Nanobody variants against HynD, edit by edit

The target was the HynD protein from Desulfovibrionaceae, or possibly one domain of it. Its site was a patch of strands and loops, largely hydrophobic, with a histidine and some charged side chains mixed in.

Target sequence: MCLATPCKIVEFEDDDVARVQVGDSETFIKCVVMLLPEKPAIGEYVLVHAGFAINVVEEEEARKTIALLEEMTELTGVKPVGNTAFDLSE

Starting nanobody (VHH): QVQLVESGGGLVQAGGSLRLSCAASGFTSDNYLDAWFRRAPGKEREFVAAITSIGGDTFYTDSVKGRFTISRDHAKNTVSLQMNSLRPEDTAVYYCATVNMDTFRPYWGQGTRVTVSA

The predicted pose of the binder on its target:
């Protein structure tokens, strides 16, 4: 759960549901943003848990985390799990 | 048809406590998020607390952490919000919501008013 891939907000379907890009991938998913203290903007990064955003992450931190997770994937051959952006249907 | 009914609102002095309850009926999803939101007069709705159906994880907005506790009673199919150390700025209409996390469809209650006097 704590190794979630940051997701970039690319559009809103309504005030409460965002479409987000998983890291730098070509995977896009929906998540609920209504729990955040302020409505996030398009282009901001969020950490997603079980289909809802729990934190907004600064862009620089998000990029570092994405790069780290990509490096871990290359070293291990295993993609991170427990991130709603990749697979919550586990 | 899904129905959510809030109860437990009222008038309380600052420093006091209230317990809100939300009874759900007609809901059939196993993967959902129960939440409380509030709207103060002239302000937008804001998130207060949430609890997941799977895992029972809890989340709170910063201004209520340590004062409010969300919980679920599976036997009664109710979600409660224990509100302690209430402040005048907690005055609002409180809404419970259930979000189906497979369809992202929310269901809302009608709200219960909480007034905290100085």
């Amino acid at each position: 759960m704590c190794l979630a891939t940051p997701c970039k907000i690319v559009e809103f379907e309504d005030d409460d549901v965002a479409r987000v890009q998983v890291g730098d991938s070509e995977t896009f998913i929906k998540c609920v943003v209504m729990l955040l203290p302020e409505k996030p903007a398009i282009g901001e990064y969020v950490l997603v848990h079980a289909g809802f955003a729990i934190n907004v992450v600064e862009e620089e931190e998000a990029r570092k985390t994405i790069a780290l997770l990509e490096e871990m994937t290359e070293l291990t051959g295993v993609k991170p799990v427990g991130n709603t952006a990749f697979d919550l249907s586990e | 048809q899904v129905q959510l009914v809030e109860s437990g609102g009222g008038l309380v002095q600052a420093g006091g406590s209230l317990r809100l309850s939300c009874a759900a009926s007609g809901f059939t999803s196993d993967n959902y998020l129960d939440a409380w939101f509030r709207r103060a007069p002239g302000k937008e709705r804001e998130f207060v607390a949430a609890i997941t159906s799977i895992g029972g994880d809890t989340f709170y907005t910063d201004s209520v952490k340590g004062r409010f506790t969300i919980s679920r009673d599976h036997a009664k199919n109710t979600v409660s919000l224990q509100m302690n150390s209430l402040r005048p700025e907690d005055t609002a209409v409180y809404y419970c919501a259930t979000v189906n996390m497979d369809t992202f469809r929310p269901y809302w209650g009608q709200g219960t008013r909480v007034t905290v006097s100085a």

All structures and outcomes here were predicted by a model, and none was verified by measurement. Residues are numbered sequentially along each chain, not by an antibody scheme.

In the starting binder, CDR3 placed F104 against target K30, C31 and V32, and M101 against target V32, G51 and F52. Binder F37, V99 and W108 gathered around target M34, while binder L33, F47 and A50 met target L35. In CDR2, T52 and F59 touched target F52, and D57 hydrogen-bonded to target H49. Framework R45 formed a salt bridge with target D16. Each candidate was made by editing the template, meaning the best binder up to that point.

The first candidate carried F104D, and as a result predicted affinity fell sharply. The CDR3 phenylalanine had rested on the target strand running from K30 to V32, whereas the aspartate version could not be placed reliably. Trading a large nonpolar ring for a short carboxylate probably lost packing and put a charge where shedding water was costly. The template stayed as it was.

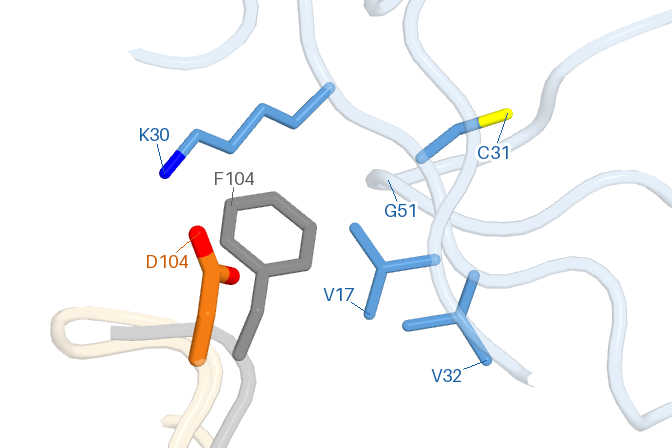
F104D laid onto the template's pose, with the old side chain gray, the new one orange and target V17, K30, C31, V32 and G51 blue. Only one of the repeated predictions is pictured each time, with dashes for its possible hydrogen bonds; some don't hold up in repeat predictions, and the text doesn't count them.

With D57K and M101D, modelled engagement of the target waned greatly. Binder D57 had bonded to target H49, and binder M101 had covered target V32, G51 and F52. No trustworthy complex emerged for this candidate. Either the charge reversal beside the histidine or the acid against a hydrophobic surface could have been responsible, and neither edit was kept.

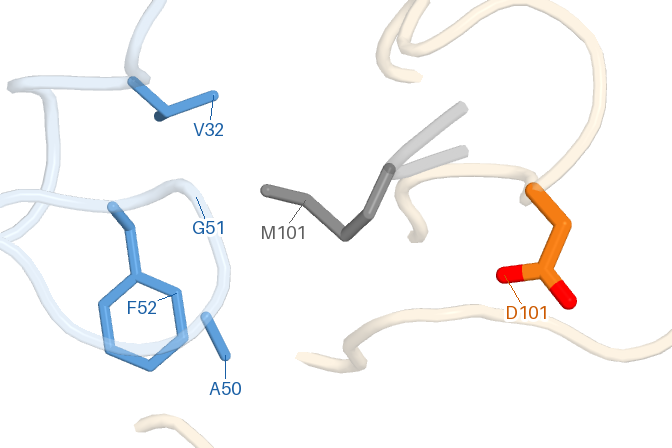
M101D laid onto the template's pose, near target V32, A50, G51 and F52.

For F59E with F104Q, the calculations indicated that complex formation was disfavored. The binder's F59 ring had lain across target H49, F52 and I54, and its F104 ring along the target's K30 strand. With both replaced by polar side chains, the binder's position became uncertain. Lost hydrophobic surface was a plausible cause, though the cost could not be divided between the positions. The pair was dropped.

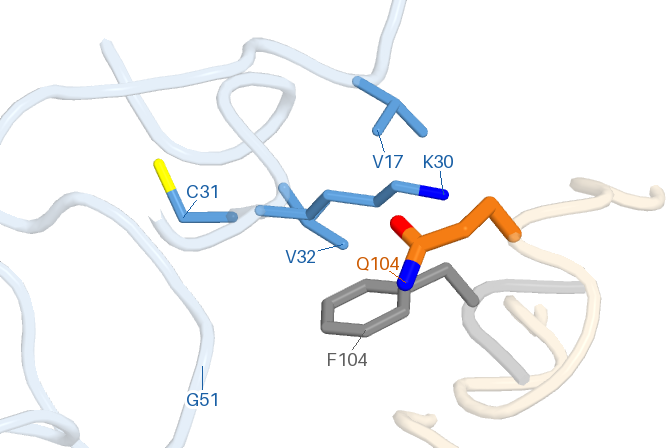
F104Q beside target V17, K30, C31, V32 and G51.

The short version for L33G plus F104L was that predicted binding went down. In CDR1, L33 had spanned target L35 and F52, which glycine had no side chain to do. Leucine kept binder position 104 nonpolar but changed its shape. The model gave no dependable arrangement, so this said little about leucine by itself, and the starting design remained the template.

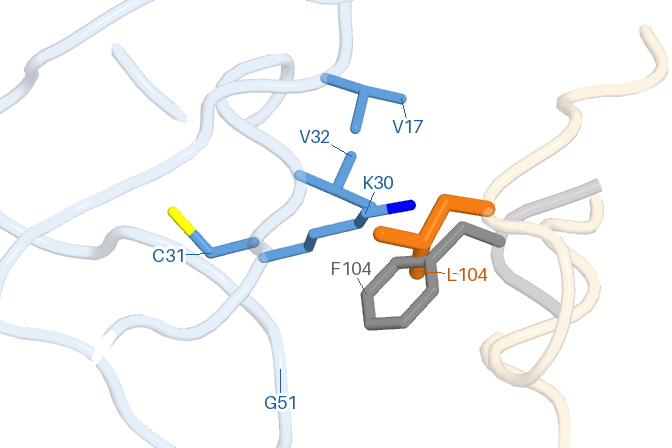
F104L with target V17, K30, C31, V32 and G51.

Together, F104M and P106I appeared to make the binder more potent than the template in the model. Binder M104 kept target K30 and exchanged target C31 and V32 for V17 and G51. Further along CDR3, P106 had made no consistent contact, but isoleucine reached target D16 and M34. Meanwhile, binder M101 lost target V32. Recruiting an idle position may have outweighed the losses, although the flexible methionine could also have contributed. Both edits went into the template.

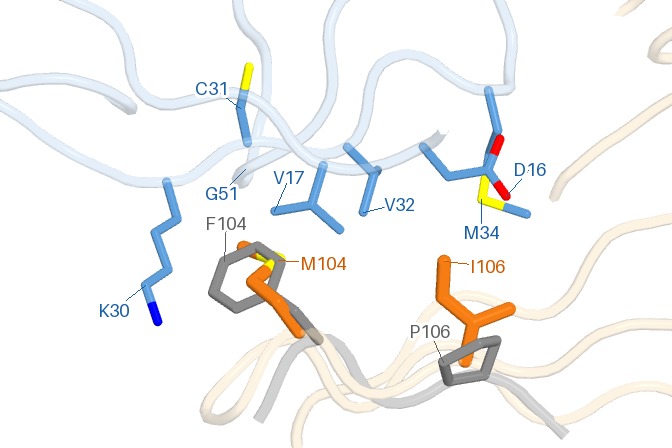
F104M and P106I among target D16, V17, K30, C31, V32, M34 and G51.

The F59Y, M101P candidate honestly looked like a big step backward in predicted binding. Binder F59 had contacted target H49, F52 and I54, and binder M101 had sat against target G51, but now no convincing fit was found. Tyrosine's added hydroxyl may have lacked room or a partner, and proline may have distorted the CDR3 backbone. Both were discarded.

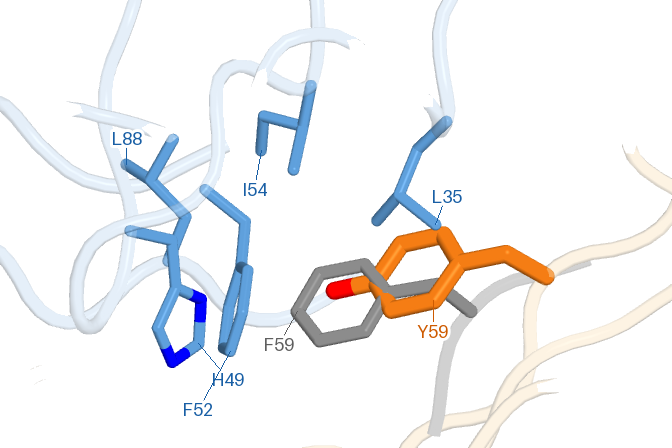
F59Y near target L35, H49, F52, I54 and L88.

As a result of F59H and I106F, computed affinity decreased steeply. Binder H59 touched target L35 instead of H49, F52 and I54. Binder F106 kept target D16 and reached V17 and V32, but left M34. The changes spread further: binder V99 and W108 also lost target M34, although binder F47 picked it up, and binder L33 lost target L35. Framework E44 came close to target D15, a like charge. This suggested a shift of the whole interface that the new contacts could not pay for, and the template was retained.

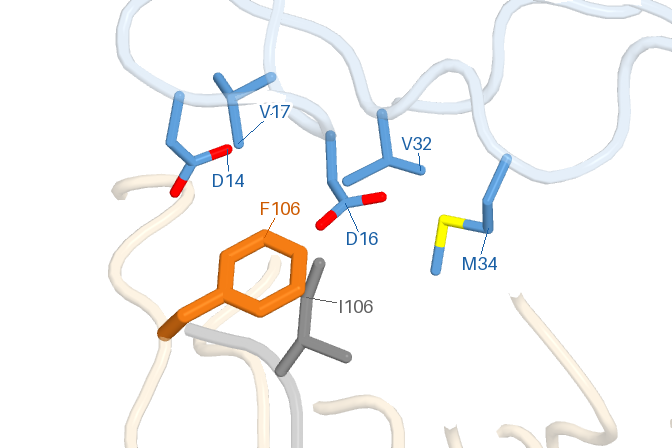
I106F beside target D14, D16, V17, V32 and M34.

For the candidate with F59G and I106L, predicted engagement dropped a long way. Glycine removed the CDR2 ring that had covered target H49, F52 and I54, while leucine moved the branch point of the side chain facing target D16 and M34. Losing the ring was chemically the more drastic change, but the edits were not separated and the complex was too uncertain to interpret. Neither was carried forward.

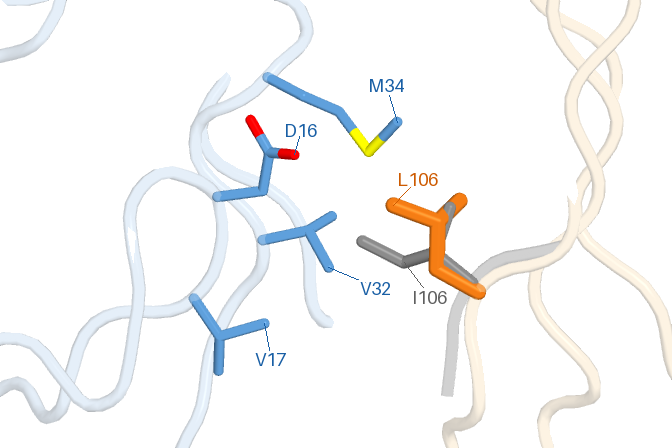
I106L laid onto the template's pose, by target D16, V17, V32 and M34.

Calculations on D57E with I106R indicated that the pair favored complex formation. Binder E57, a methylene longer than aspartate, kept the hydrogen bond to target H49 and also leaned against that residue. At binder position 106, isoleucine had simply touched target D16 and M34. Arginine formed salt bridges with target D14 and D16 while still lying against M34, though binder M104 lost target G51. Arginine seemed well suited here, with a hydrocarbon stem for the methionine and a positive tip for the acids. This candidate became the template.

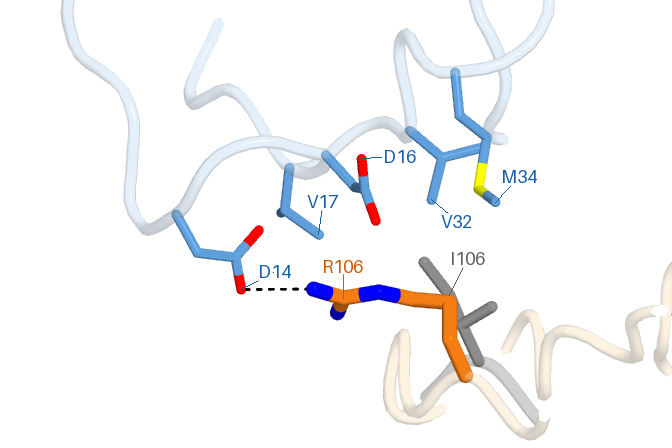
I106R with target D14, D16, V17, V32 and M34.

For E57K and M104D, the direction of predicted binding was strongly downward. Binder E57 had held target H49, binder M104 had contacted target V17 and K30, and the edited binder found no reliable placement. Each of these replacement residues had already appeared in a poorly ranked candidate. Evidently the nearby target K30 was not enough to make this combination work, and the template stood.

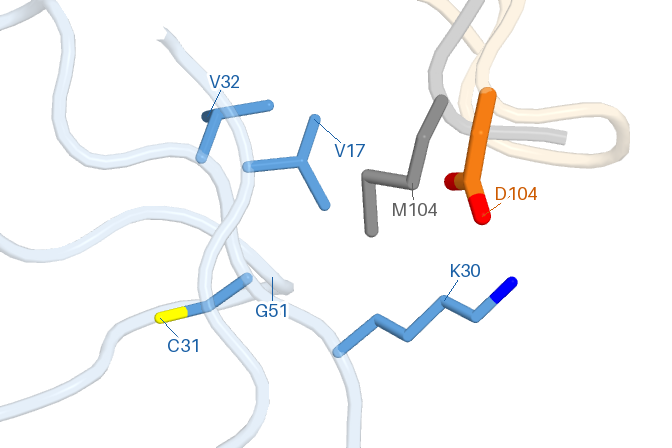
M104D laid onto the template's pose, next to target V17, K30, C31, V32 and G51.

Combining L33V with V99L was expected to leave the binder far less potent than the template. Binder L33 had reached target L35 and F52, and binder V99 had touched target M34. No credible new contacts could be read. Both edits stayed hydrophobic, so size or shape was the likely problem: valine may have fallen short at 33, or leucine may have crowded the methionine from 99. The edits were set aside.

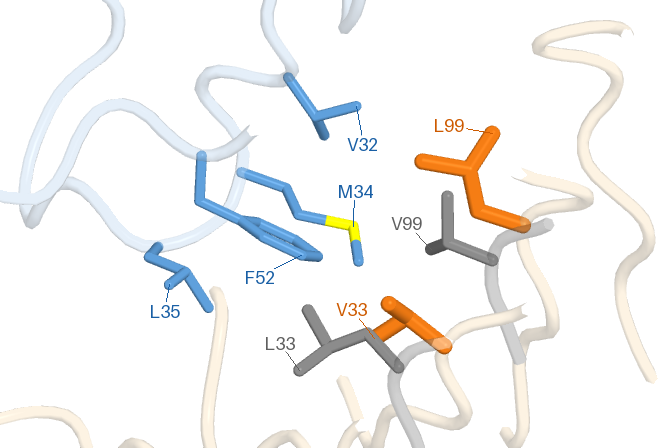
L33V and V99L around target V32, M34, L35 and F52.

E57D with M104F frankly looked like a wash in the predictions, and the template did not change. Binder D57 still hydrogen-bonded to target H49, without glutamate's extra packing. Binder F104 touched target K30, C31 and V32 where methionine had touched V17 and K30, and binder M101 regained target V32. This candidate differed from the starting design only by P106R, yet it matched the improved template. That pointed to the arginine as the main source of the gain so far.

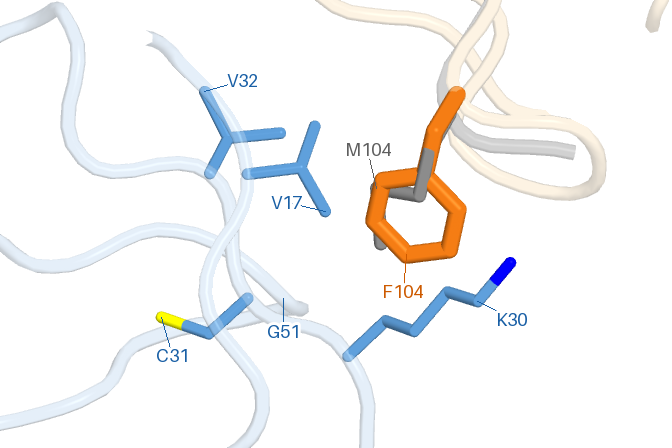
M104F beside target V17, K30, C31, V32 and G51.

Following T52L and R106N, predicted affinity decreased substantially. In CDR2, L52 kept threonine's contact with target F52 and added target A50, while binder F59 lost target I54. Binder N106, short and neutral, only grazed target D16 and M34, and the salt bridges were gone. Their loss was a likely contributor, but the bulkier leucine may also have disturbed CDR2. Neither edit was adopted.

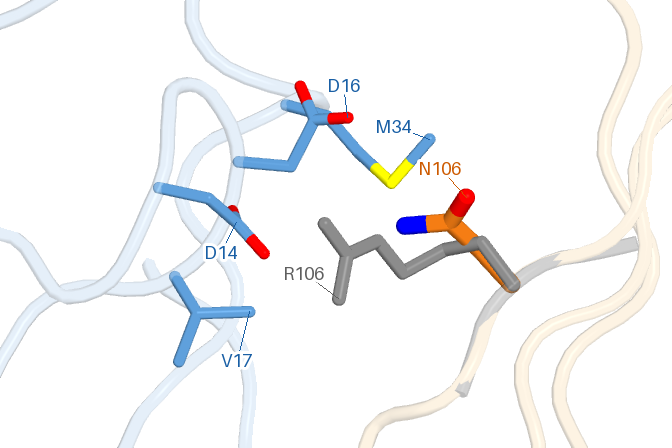
R106N near target D14, D16, V17 and M34.

With M101L alone, modelled engagement of the target intensified. Leucine contacted target G51 and F52 just as methionine had, so its own partners did not explain the gain. Nearby, however, binder M104 added target C31 and G51. The branched, less flexible leucine may have helped CDR3 settle against the surface. The edit joined the template.

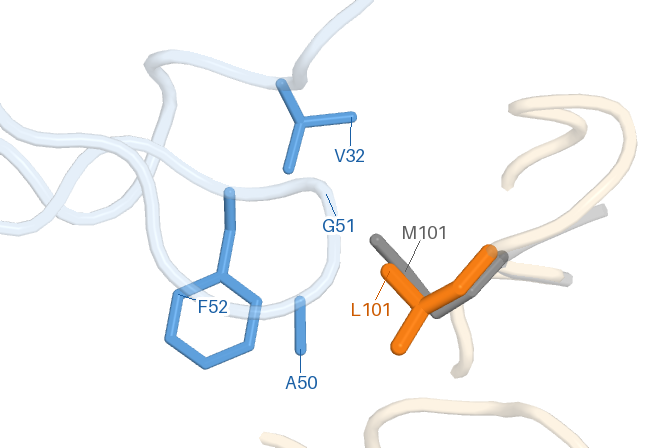
M101L with target V32, A50, G51 and F52.

According to the calculations, L101I with M104S heavily disfavored complex formation. Binder L101 had rested on target G51 and F52, and binder M104 on target V17, K30, C31 and G51, but the model could not settle on a position for this candidate. Serine was probably too small and polar to cover that patch, and isoleucine's branch next to the backbone may have fitted poorly. The template kept its leucine and methionine.

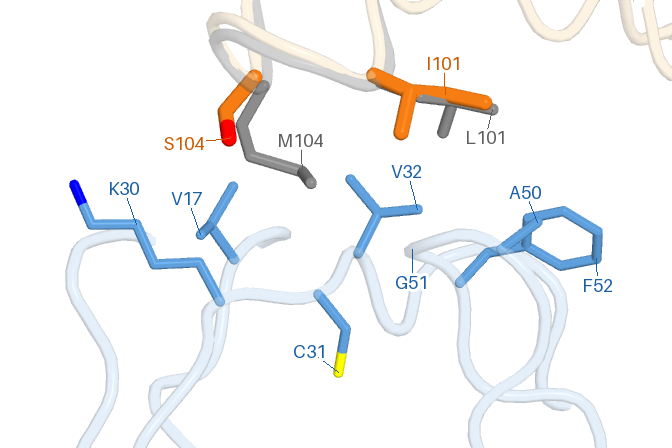
M104S and L101I laid onto the template's pose, among target V17, K30, C31, V32, A50, G51 and F52.

The bottom line on L33F plus R106N was a large fall in computed binding. Binder F33 kept target L35 and F52 and added V32 and M34. Binder N106 again scarcely reached target D16 and M34, giving up the template's salt bridge to target D14. Both candidates containing this asparagine fared badly, which fitted a need for arginine's charge or reach, though the larger ring might have caused crowding too. The pair was not kept.

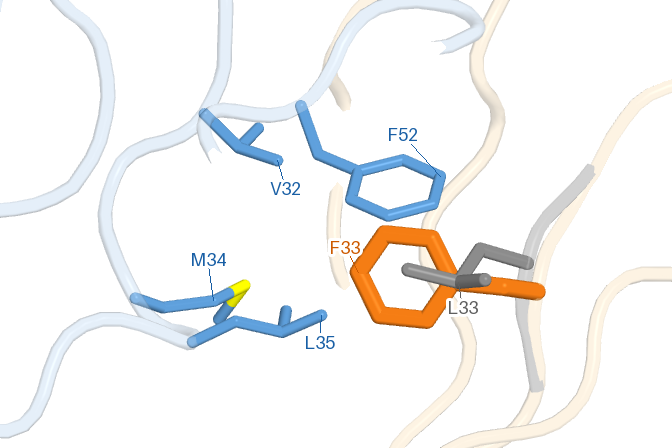
L33F beside target V32, M34, L35 and F52.

On the template containing L101, E57D and M104F were predicted to leave the binder about equally potent. Either acid at binder position 57 hydrogen-bonded to target H49. Binder F104 retained target K30, C31 and G51, missing only V17. The old and new side chains seemed to do much the same jobs, and the template stayed.

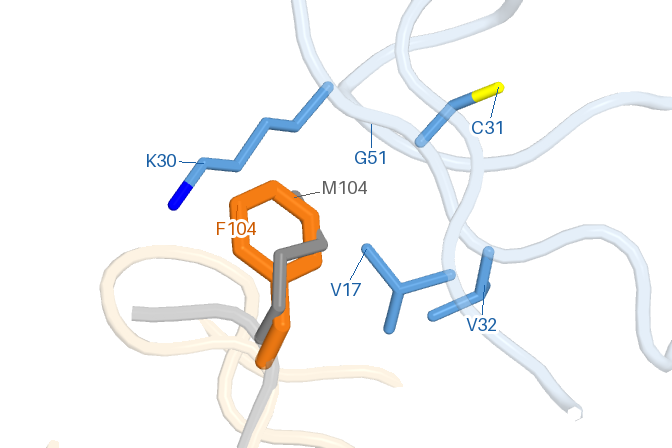
M104F with target V17, K30, C31, V32 and G51.

The best design overall carried D57E, M101L, F104M and P106R relative to the start. Its predicted binding ranked far above the starting design's, and its interface was modelled with moderate confidence.

Final sequence: QVQLVESGGGLVQAGGSLRLSCAASGFTSDNYLDAWFRRAPGKEREFVAAITSIGGETFYTDSVKGRFTISRDHAKNTVSLQMNSLRPEDTAVYYCATVNLDTMRRYWGQGTRVTVSA

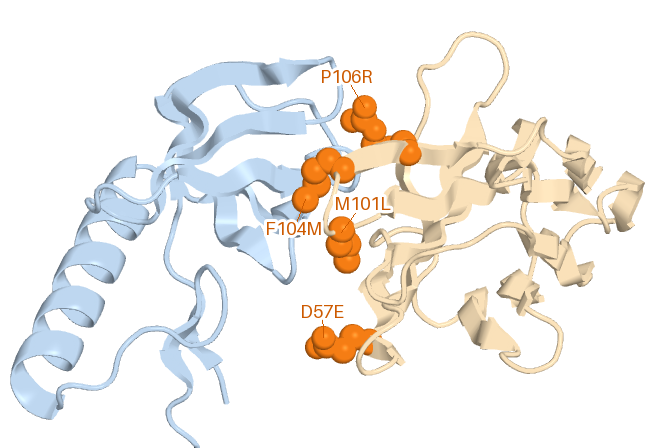
The whole final complex, with the target pale blue, the binder pale orange and the side chains that differ from the start as orange spheres.

Overall, the predictions favored closely fitted hydrophobic side chains supported by well-placed charges. The clearest preferences were in the binder's CDR3: arginine at 106, lying against target M34 and reaching the acidic stretch around target D14 and D16, and leucine at 101 against target G51 and F52. Methionine or phenylalanine served at binder position 104, beside target K30 and C31, and glutamate or aspartate served at binder position 57, bonding to target H49. The best design also kept binder F37, V99 and W108 around target M34, binder L33 and F47 on target L35, binder T52 and F59 on target F52, and binder R45 paired with target D16.

Among binder edits, the predictions most directly disfavored aspartate at 104. The other warnings came from paired edits and were less certain: glutamine, serine or leucine at 104, lysine at 57, aspartate, proline or isoleucine at 101, asparagine, phenylalanine or leucine at 106, leucine at 52 or 99, and every tested replacement of L33 or F59. On this surface, staying hydrophobic or adding contacts was not enough, and the model appeared to favor side chains whose length and shape also matched the site.